# Designing a Binder for a Nitrosopumilaceae Lyase: Lessons from the Interface

The target was a lyase from Nitrosopumilaceae; the chain shown may be one domain of it. The binder was a minibinder, a small protein built from four helices. Structures and outcomes alike were computed from models of the interface, and none was measured at the bench.

Target sequence: MNGFLFLISLLVLSTGIAYAQPLDQIHSQITSNDDISAVIQLDWNYDELVKKYEIGCVSCIPNTSYFSTETSFNLKNVTAFPNSSYAMLYIIAYDSNDEIIDAKQILVDIKS

Starting binder sequence: DEVEEIFRQMYTNPRLQYLFIRLVRAHPDAFSFIIEQAAGGMSEEEAMEKFREFLRKYAREFLRELLR

Modelled complex:
Amino acid sequence: MNGFLFLISLLVLSTGIAYAQPLDQIHSQITSNDDISAVIQLDWNYDELVKKYEIGCVSCIPNTSYFSTETSFNLKNVTAFPNSSYAMLYIIAYDSNDEIIDAKQILVDIKS
Amino acid sequence: DEVEEIFRQMYTNPRLQYLFIRLVRAHPDAFSFIIEQAAGGMSEEEAMEKFREFLRKYAREFLRELLR
Repeated sequence: MNGFLFLISLLVLSTGIAYAQPLDQIHSQITSNDDISAVIQLDWNYDELVKKYEIGCVSCIPNTSYFSTETSFNLKNVTAFPNSSYAMLYIIAYDSNDEIIDAKQILVDIKS
Repeated sequence: DEVEEIFRQMYTNPRLQYLFIRLVRAHPDAFSFIIEQAAGGMSEEEAMEKFREFLRKYAREFLRELLR
């Protein structure tokens, strides 16, 4: 496995526990892309323990985050890291006590 | 050391994943440099070492959160 795929797996497959995590299967799809920014559709599985999700873009300037109770989010104005073709997104799951119970990062190539 | 322990726990600790997100937000140029080098081709071992170097350089932010 090359180092790039390894880094992606570290960001996506951060749970080796035998039982399911709230954010185990995040699907991402680029639904619009120009030379400047992208629109990315994110979908993941429902988990009854999750009160809300925080969704955002690490690579974007400014670093804006959004809260949602849904298991999908259409993230607009996604930009890559400086001098890079890659953008990094994140989703954080909070329980009813506002404690973080999962967090995942998604690396997406938006300048192919 | 503490950096190696952080690395080993990231797979199972959502608080450490959250802190990693914050760390990359604070140092996006340093992290994107690693991503671009990896995309240009490197072994799994090289990628791991680059990731460890990133954590080692900015570990104080992680250590503060771990010790609270």

The site on the target had two faces. One was a greasy helical stretch near the start of the chain, including F4, L7, L10 and L13. The other was a set of strands and loops that mixed nonpolar residues (V58, F81, M88, I92, I100) with polar or charged ones (E54, N63, S84, Q105).

In the starting model, binder helix 1 lay along the target's leucines, with F7 on L10 and Y11 on L10 and L13. Helices 2 and 3 covered the strands and loops, and helix 4 reached back to the target's first residues. Every swap below was made in the binder, on the best design so far.

## Helices 2 and 3 against the strands

The first mutant carried R25→E and F51→N. R25, on helix 2, rested against the target's V58, while F51, on helix 4, made only slight contact with L7 and L10. Computed binding stayed about level, so the starting design was kept. The pose shifted: E25 met V58 and N63, N51 met F6 and L10, and the binder's R22 formed a salt bridge with the target's E54. That new charge pairing may have offset the loss of R25's positive charge.

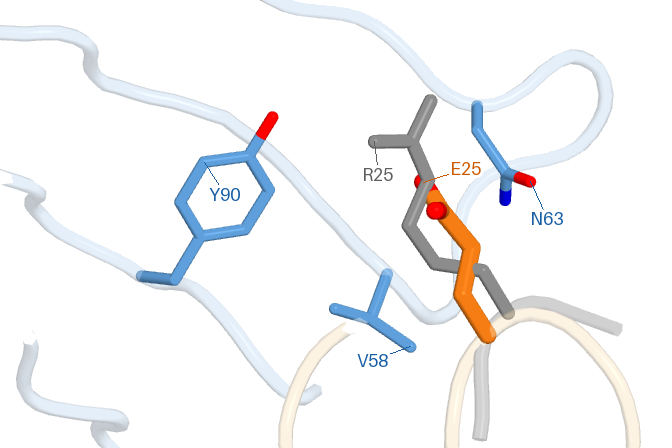
Close-up of R25→E with target residues V58, N63 and Y90; the old side chain is gray, the new one orange and the target blue. The close-ups each come from a single predicted structure, whose polar contacts are dashed; the text counts only contacts that most of the models share.

The next mutant paired D29→E with F31→L, both on helix 3. D29 lay at the fringe, near the target's P82, and F31 covered F81. The modelled interface deteriorated sharply, and the swaps were dropped. The model gave no reliable placement for this mutant, so its new contacts cannot be read. Losing the aromatic ring that faced F81 may have contributed.

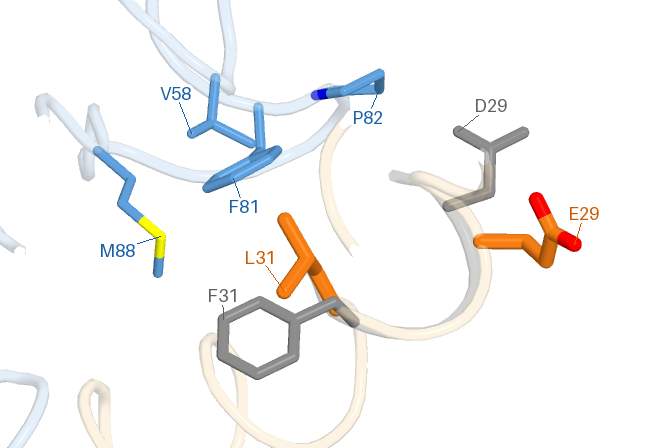
Close-up of F31→L and D29→E with target residues V58, F81, P82 and M88.

F31→L was then tried beside F20→L. F20, on helix 2, touched the target's L11, and F31 again covered F81. Predicted affinity fell steeply, and the best design so far stood. Again there was no trustworthy pose. Both swaps replaced a flat ring with a smaller side chain, which may have left the nonpolar surface less well covered, but the pair does not show which mattered more.

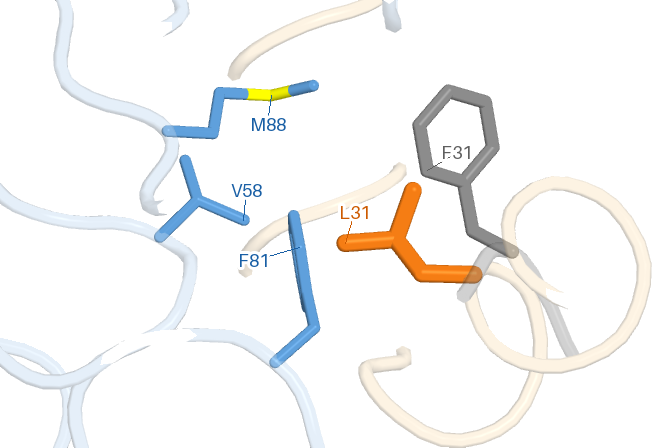
Close-up of F31→L with target residues V58, F81 and M88.

Another mutant combined Y18→R on helix 2 with E36→Y on helix 3. Y18 lay against the target's I92 and I100. E36 used its side chain to hydrogen-bond with S84 and with the backbone of S85. The modelled interaction became far weaker, and neither swap was kept. With no dependable pose, the reason is an inference: arginine put a charge where Y18 had met two isoleucines, and tyrosine removed the carboxylate that had served the serines.

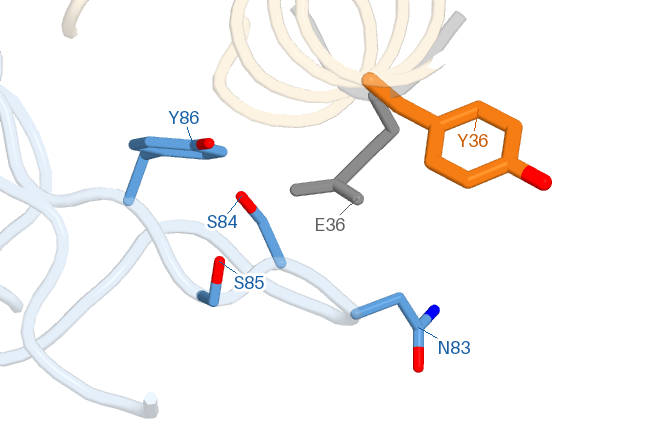
Close-up of E36→Y, laid onto the earlier design's pose, with target residues N83, S84, S85 and Y86.

## Helix 3 around F81, S84 and Y86

I35→V and A39→E came next. I35 touched the target's Y86 and L107, and A39 sat on F4. This time the modelled interface improved, and both swaps were carried forward. The pose moved. V35 now met F81, while E39 hydrogen-bonded to S84 and lay against Y86. Elsewhere, Y11 exchanged L10 and L13 for L11, and F33 reached F6. The polar bond from E39 may have helped, though the two swaps were not separated.

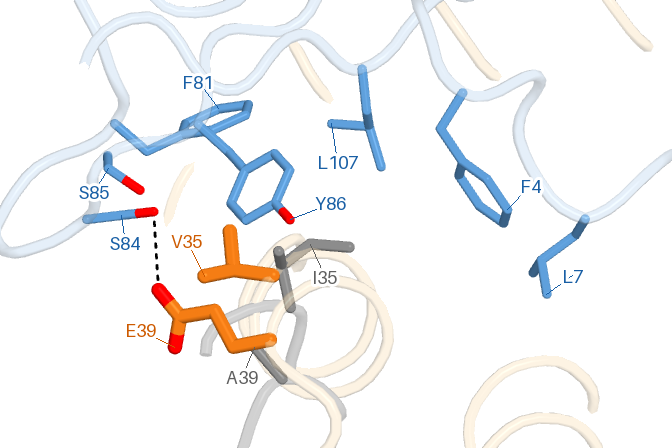
Close-up of I35→V and A39→E with target residues F4, L7, F81, S84, S85, Y86 and L107.

From this new best, F31→I was combined with V35→I, which restored the original isoleucine at position 35. F31 touched the target's F81 and P82, and V35 touched F81. Computed binding went up again, and this mutant became the best design so far. Both isoleucines met F81. The contacts do not explain the gain, nor why isoleucine at 31 fared well here when leucine had failed in the starting design beside other swaps.

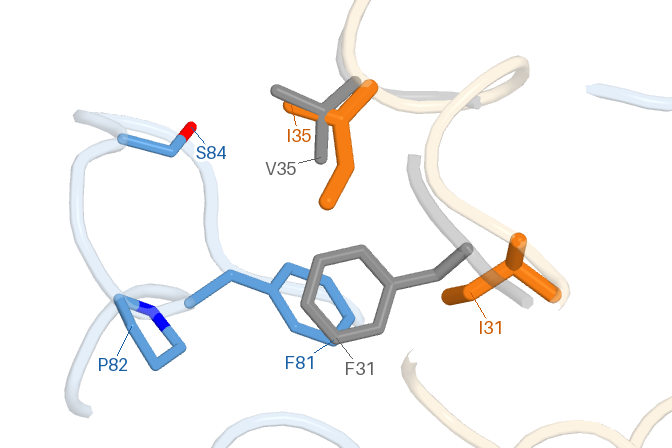
Close-up of V35→I and F31→I with target residues F81, P82 and S84.

The next mutant held F20→I and E39→I. F20 now lay on the target's Q105, and E39 kept its hydrogen bond to S84 and its contact with Y86. Predicted affinity decreased drastically, so both residues were restored. No reliable pose emerged. Isoleucine cannot make E39's side-chain hydrogen bond, and it also removed the ring at position 20; either loss could have contributed.

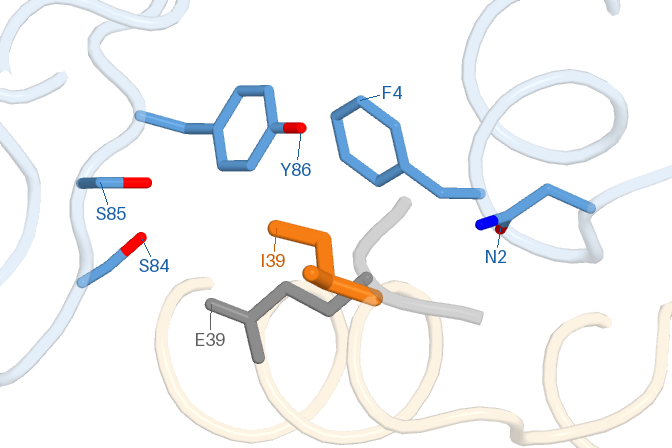
Close-up of E39→I with target residues N2, F4, S84, S85 and Y86.

P14→M and A38→K were tested together. P14, on helix 2, touched the target's I100, I101 and D102. A38, on helix 3, rested on Y86 and hydrogen-bonded to it through the binder's own backbone. The modelled interface worsened greatly, and the best design so far was unchanged. The mutant could not be placed with confidence. Lysine's long, charged side chain was probably a poor replacement for a small alanine beside Y86; the part played by P14→M is unknown.

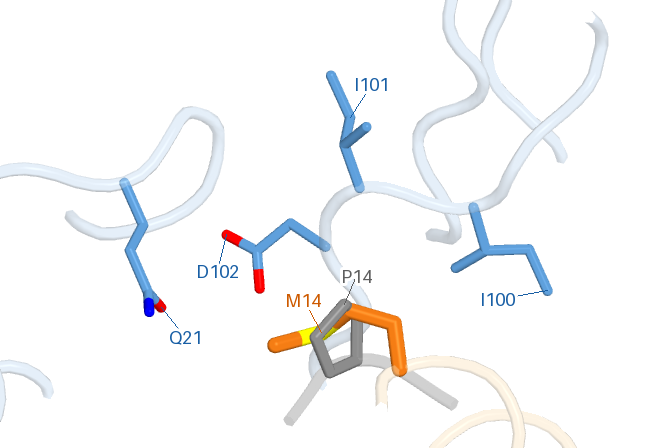
Close-up of P14→M with target residues Q21, I100, I101 and D102.

## Helices 1 and 4 along the target's leucines

Attention moved to helix 4 with E44→N and M48→L. In the current pose, neither old residue had a steady contact with the target. Even so, computed binding dropped severely, and the swaps were discarded. L48 actually gained contact with the target's L10, and the binder's Q37 met F6. These contacts do not explain the loss, a reminder that an added contact is not automatically an added benefit.

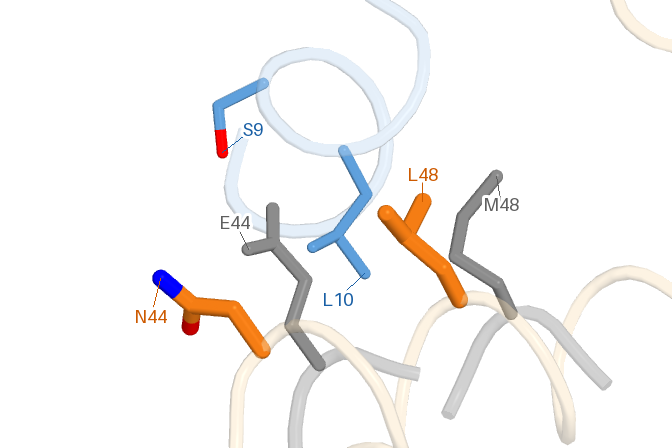
Close-up of M48→L and E44→N with target residues S9 and L10.

F7→Y, on helix 1, was paired with E44→R. F7 lay against the target's L11, while E44 still had no steady partner. The modelled interaction weakened profoundly, leaving the best design so far in place. There was no dependable pose to inspect. Tyrosine adds a polar hydroxyl to a ring that had faced a leucine, which may have been unfavorable, but the charge reversal at E44 came with it.

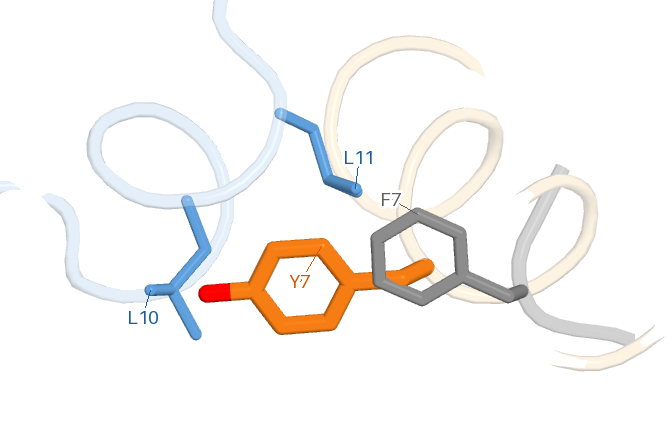
Close-up of F7→Y, laid onto the earlier design's pose, with target residues L10 and L11.

## Fine adjustments across helices 2 and 3

Q37→V and E39→D followed. Q37 only grazed the target's F6, whereas E39 held its hydrogen bond to S84 and its contact with Y86. The modelled interface deteriorated, and the old pair stayed. D39 kept only a glancing contact with Y86 and lost the bond to S84. Aspartate has the same charge as glutamate but is shorter, so reach may have been the problem. The pose also shifted, and Q17 lost A103.

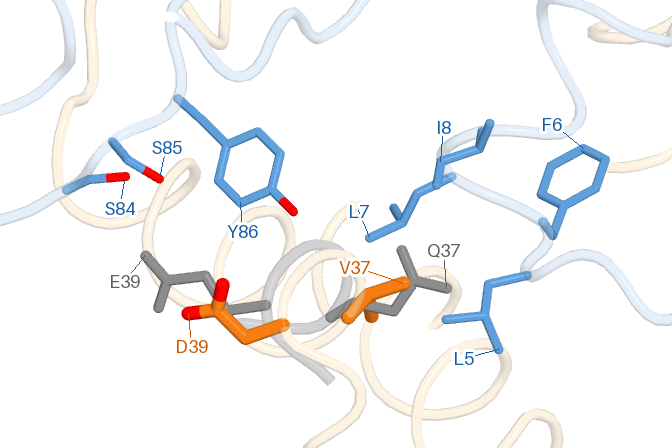
Close-up of E39→D and Q37→V with target residues L5, F6, L7, I8, S84, S85 and Y86.

Another mutant brought V24→A on helix 2 and Q37→E on helix 3. V24 had slight contact with the target's V58 and M88, and Q37 with F6. Predicted affinity increased by a large margin, and both swaps were carried forward. The swapped residues themselves touched the target no more than before. Instead, the binder's R25 formed a salt bridge with E54, and I31 reached M88. Trimming position 24 may have let the neighboring side chains settle better, but the credit cannot be divided.

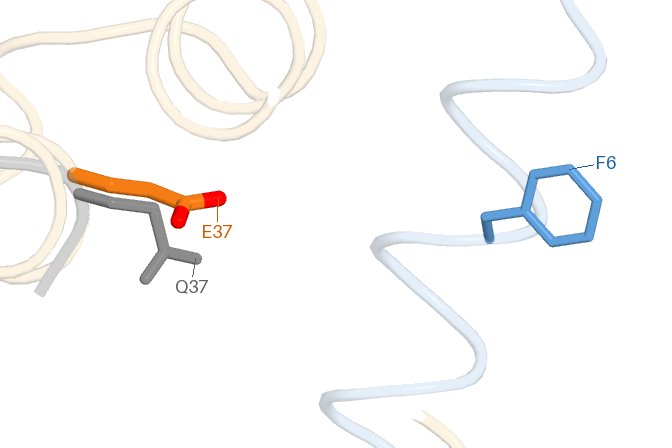
Close-up of Q37→E with target residue F6.

Two glycines were then introduced, Q17→G on helix 2 and S32→G on helix 3. Q17 touched the target's A103; S32 had no steady contact. The modelled interaction got weaker, and the best design so far was retained. G17 kept only a trace of contact with A103, although I21 gained I92 and A24 gained V58. Glycine has no side chain to offer and tends to loosen helices, either of which could fit the result.

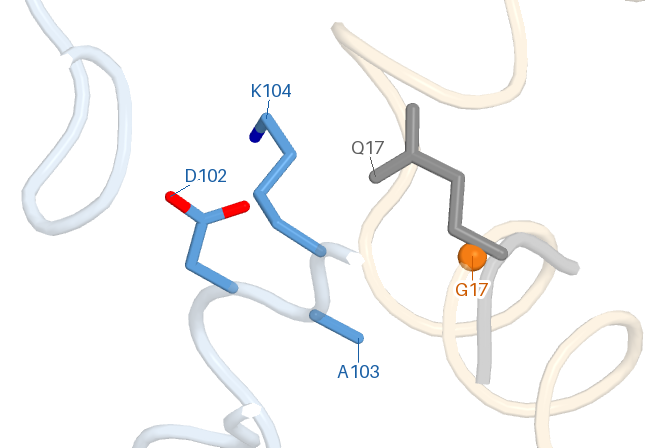
Close-up of Q17→G with target residues D102, A103 and K104.

P14→R was joined with A38→S. P14 still covered the target's I100, I101 and D102, and A38 still rested on Y86. Computed binding fell very far, and both swaps were rejected. R14 met Q21 and D102 and hydrogen-bonded to the backbone of I101, while S38 moved to F4 and N2. These new polar contacts evidently did not make up for the shifted pose. The contacts do not settle which swap did more harm.

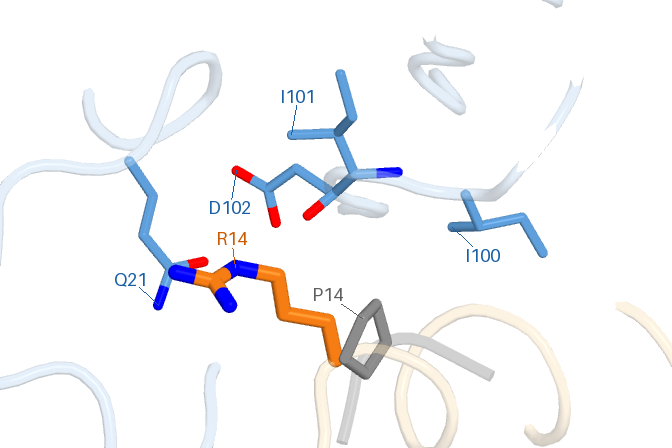
Close-up of P14→R with target residues Q21, I100, I101 and D102.

I35→H and A38→F altered the middle of helix 3. I35 lay on the target's F81, and A38 on Y86. The modelled interface suffered a severe decline, so the swaps went no further. On paper the contacts looked richer: H35 met F81, S84 and Y86 and hydrogen-bonded to S84, and F38 met Y86 and L107. A bulky ring in place of a small alanine may have forced the shift in pose that came with them.

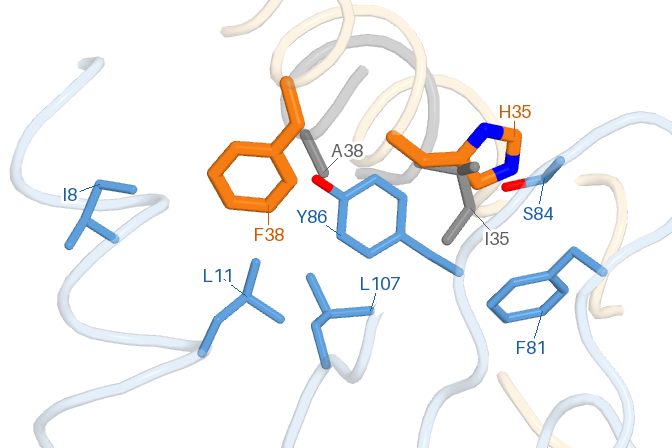
Close-up of I35→H and A38→F with target residues I8, L11, F81, S84, Y86 and L107.

## Helix 4 and the small side chain at position 24

A47→G and F51→Y returned to helix 4. A47 had no steady target contact, and F51 brushed L7 and L10. Predicted affinity was essentially unchanged, and the existing design was kept. Y51 sat more firmly on the target's L10, while G47 remained without a partner. Tyrosine keeps the aromatic ring, which may be why the swap at 51 was tolerated.

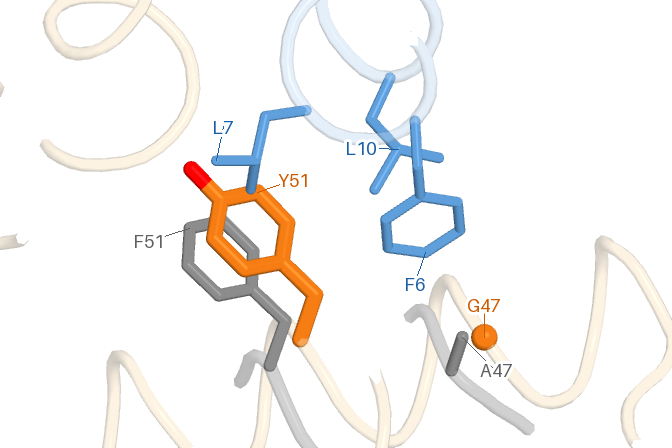
Close-up of F51→Y and A47→G with target residues F6, L7 and L10.

The last mutant combined A24→L with M48→Y. A24 made slight contact with the target's V58, and M48 lay on L7. The modelled interface deteriorated, and neither swap was adopted. L24 gained M88, but Y48 only skimmed L7. A larger side chain at 24 may have crowded its surroundings, and the weaker contact at 48 may also have counted.

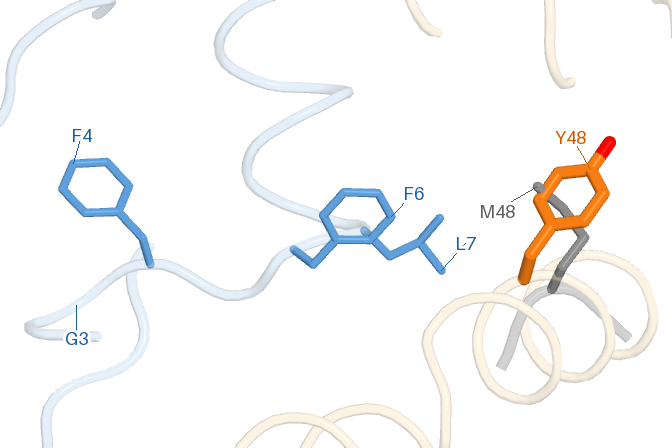
Close-up of M48→Y with target residues G3, F4, F6 and L7.

## The assembled interface

The overall best was the design that had gained V24→A and Q37→E on top of the earlier A39→E and F31→I. Its predicted interface was far better than that of the start.

Final binder sequence: DEVEEIFRQMYTNPRLQYLFIRLARAHPDAISFIIEEAEGGMSEEEAMEKFREFLRKYAREFLRELLR

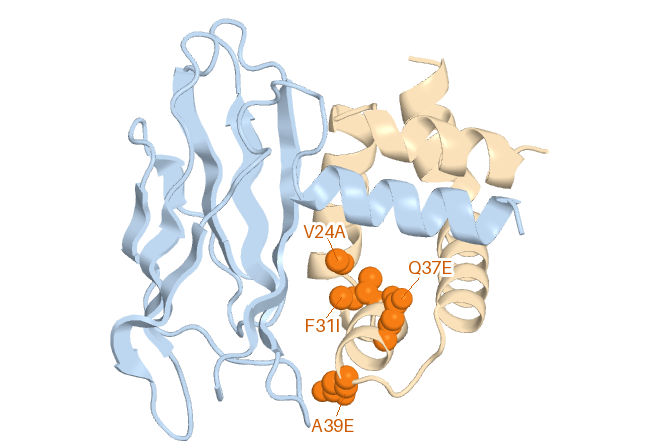
The whole final complex, with the target pale blue, the binder pale orange and the side chains that differ from the start shown as orange spheres.

In this model, F7, Y11 and M48 covered the target's leucines L7, L10 and L13. I31 and I35 met F81, with I31 also reaching M88. R25 paired with E54 and hydrogen-bonded to N63, S65 and Y90, while E39 held S84.

## What this target wants from a binder

The predictions favor nonpolar side chains facing the target's leucines and F81. At 31 and 35, isoleucine served well; histidine at 35 failed beside A38→F. Phenylalanine suited position 7, and an aromatic ring seemed to matter at 20, where leucine and isoleucine both failed, though always beside another swap.

They favor small, nonpolar alanine at 38, near Y86: lysine, serine and phenylalanine each came with a large loss, twice alongside a change at P14. Alanine also looks best at 24, where valine and leucine belonged to weaker designs.

Polar groups paid off where they had a partner. Glutamate at 39 suited S84, while shorter aspartate and nonpolar isoleucine did not. Arginine at 25 suited the surroundings of E54 in the final model, but its replacement was tested only in the starting design, where it made little difference.

P14, Q17, Y18 and E36 are best left alone, with the caution that each was changed only in company. On helix 4, positions 47 and 51 looked tolerant, while changes at 44 and 48 accompanied losses that the contacts only partly explain. The things to avoid are bulk at 24 or 38, charge against the isoleucines near Y18, and the assumption that more contacts mean stronger predicted binding.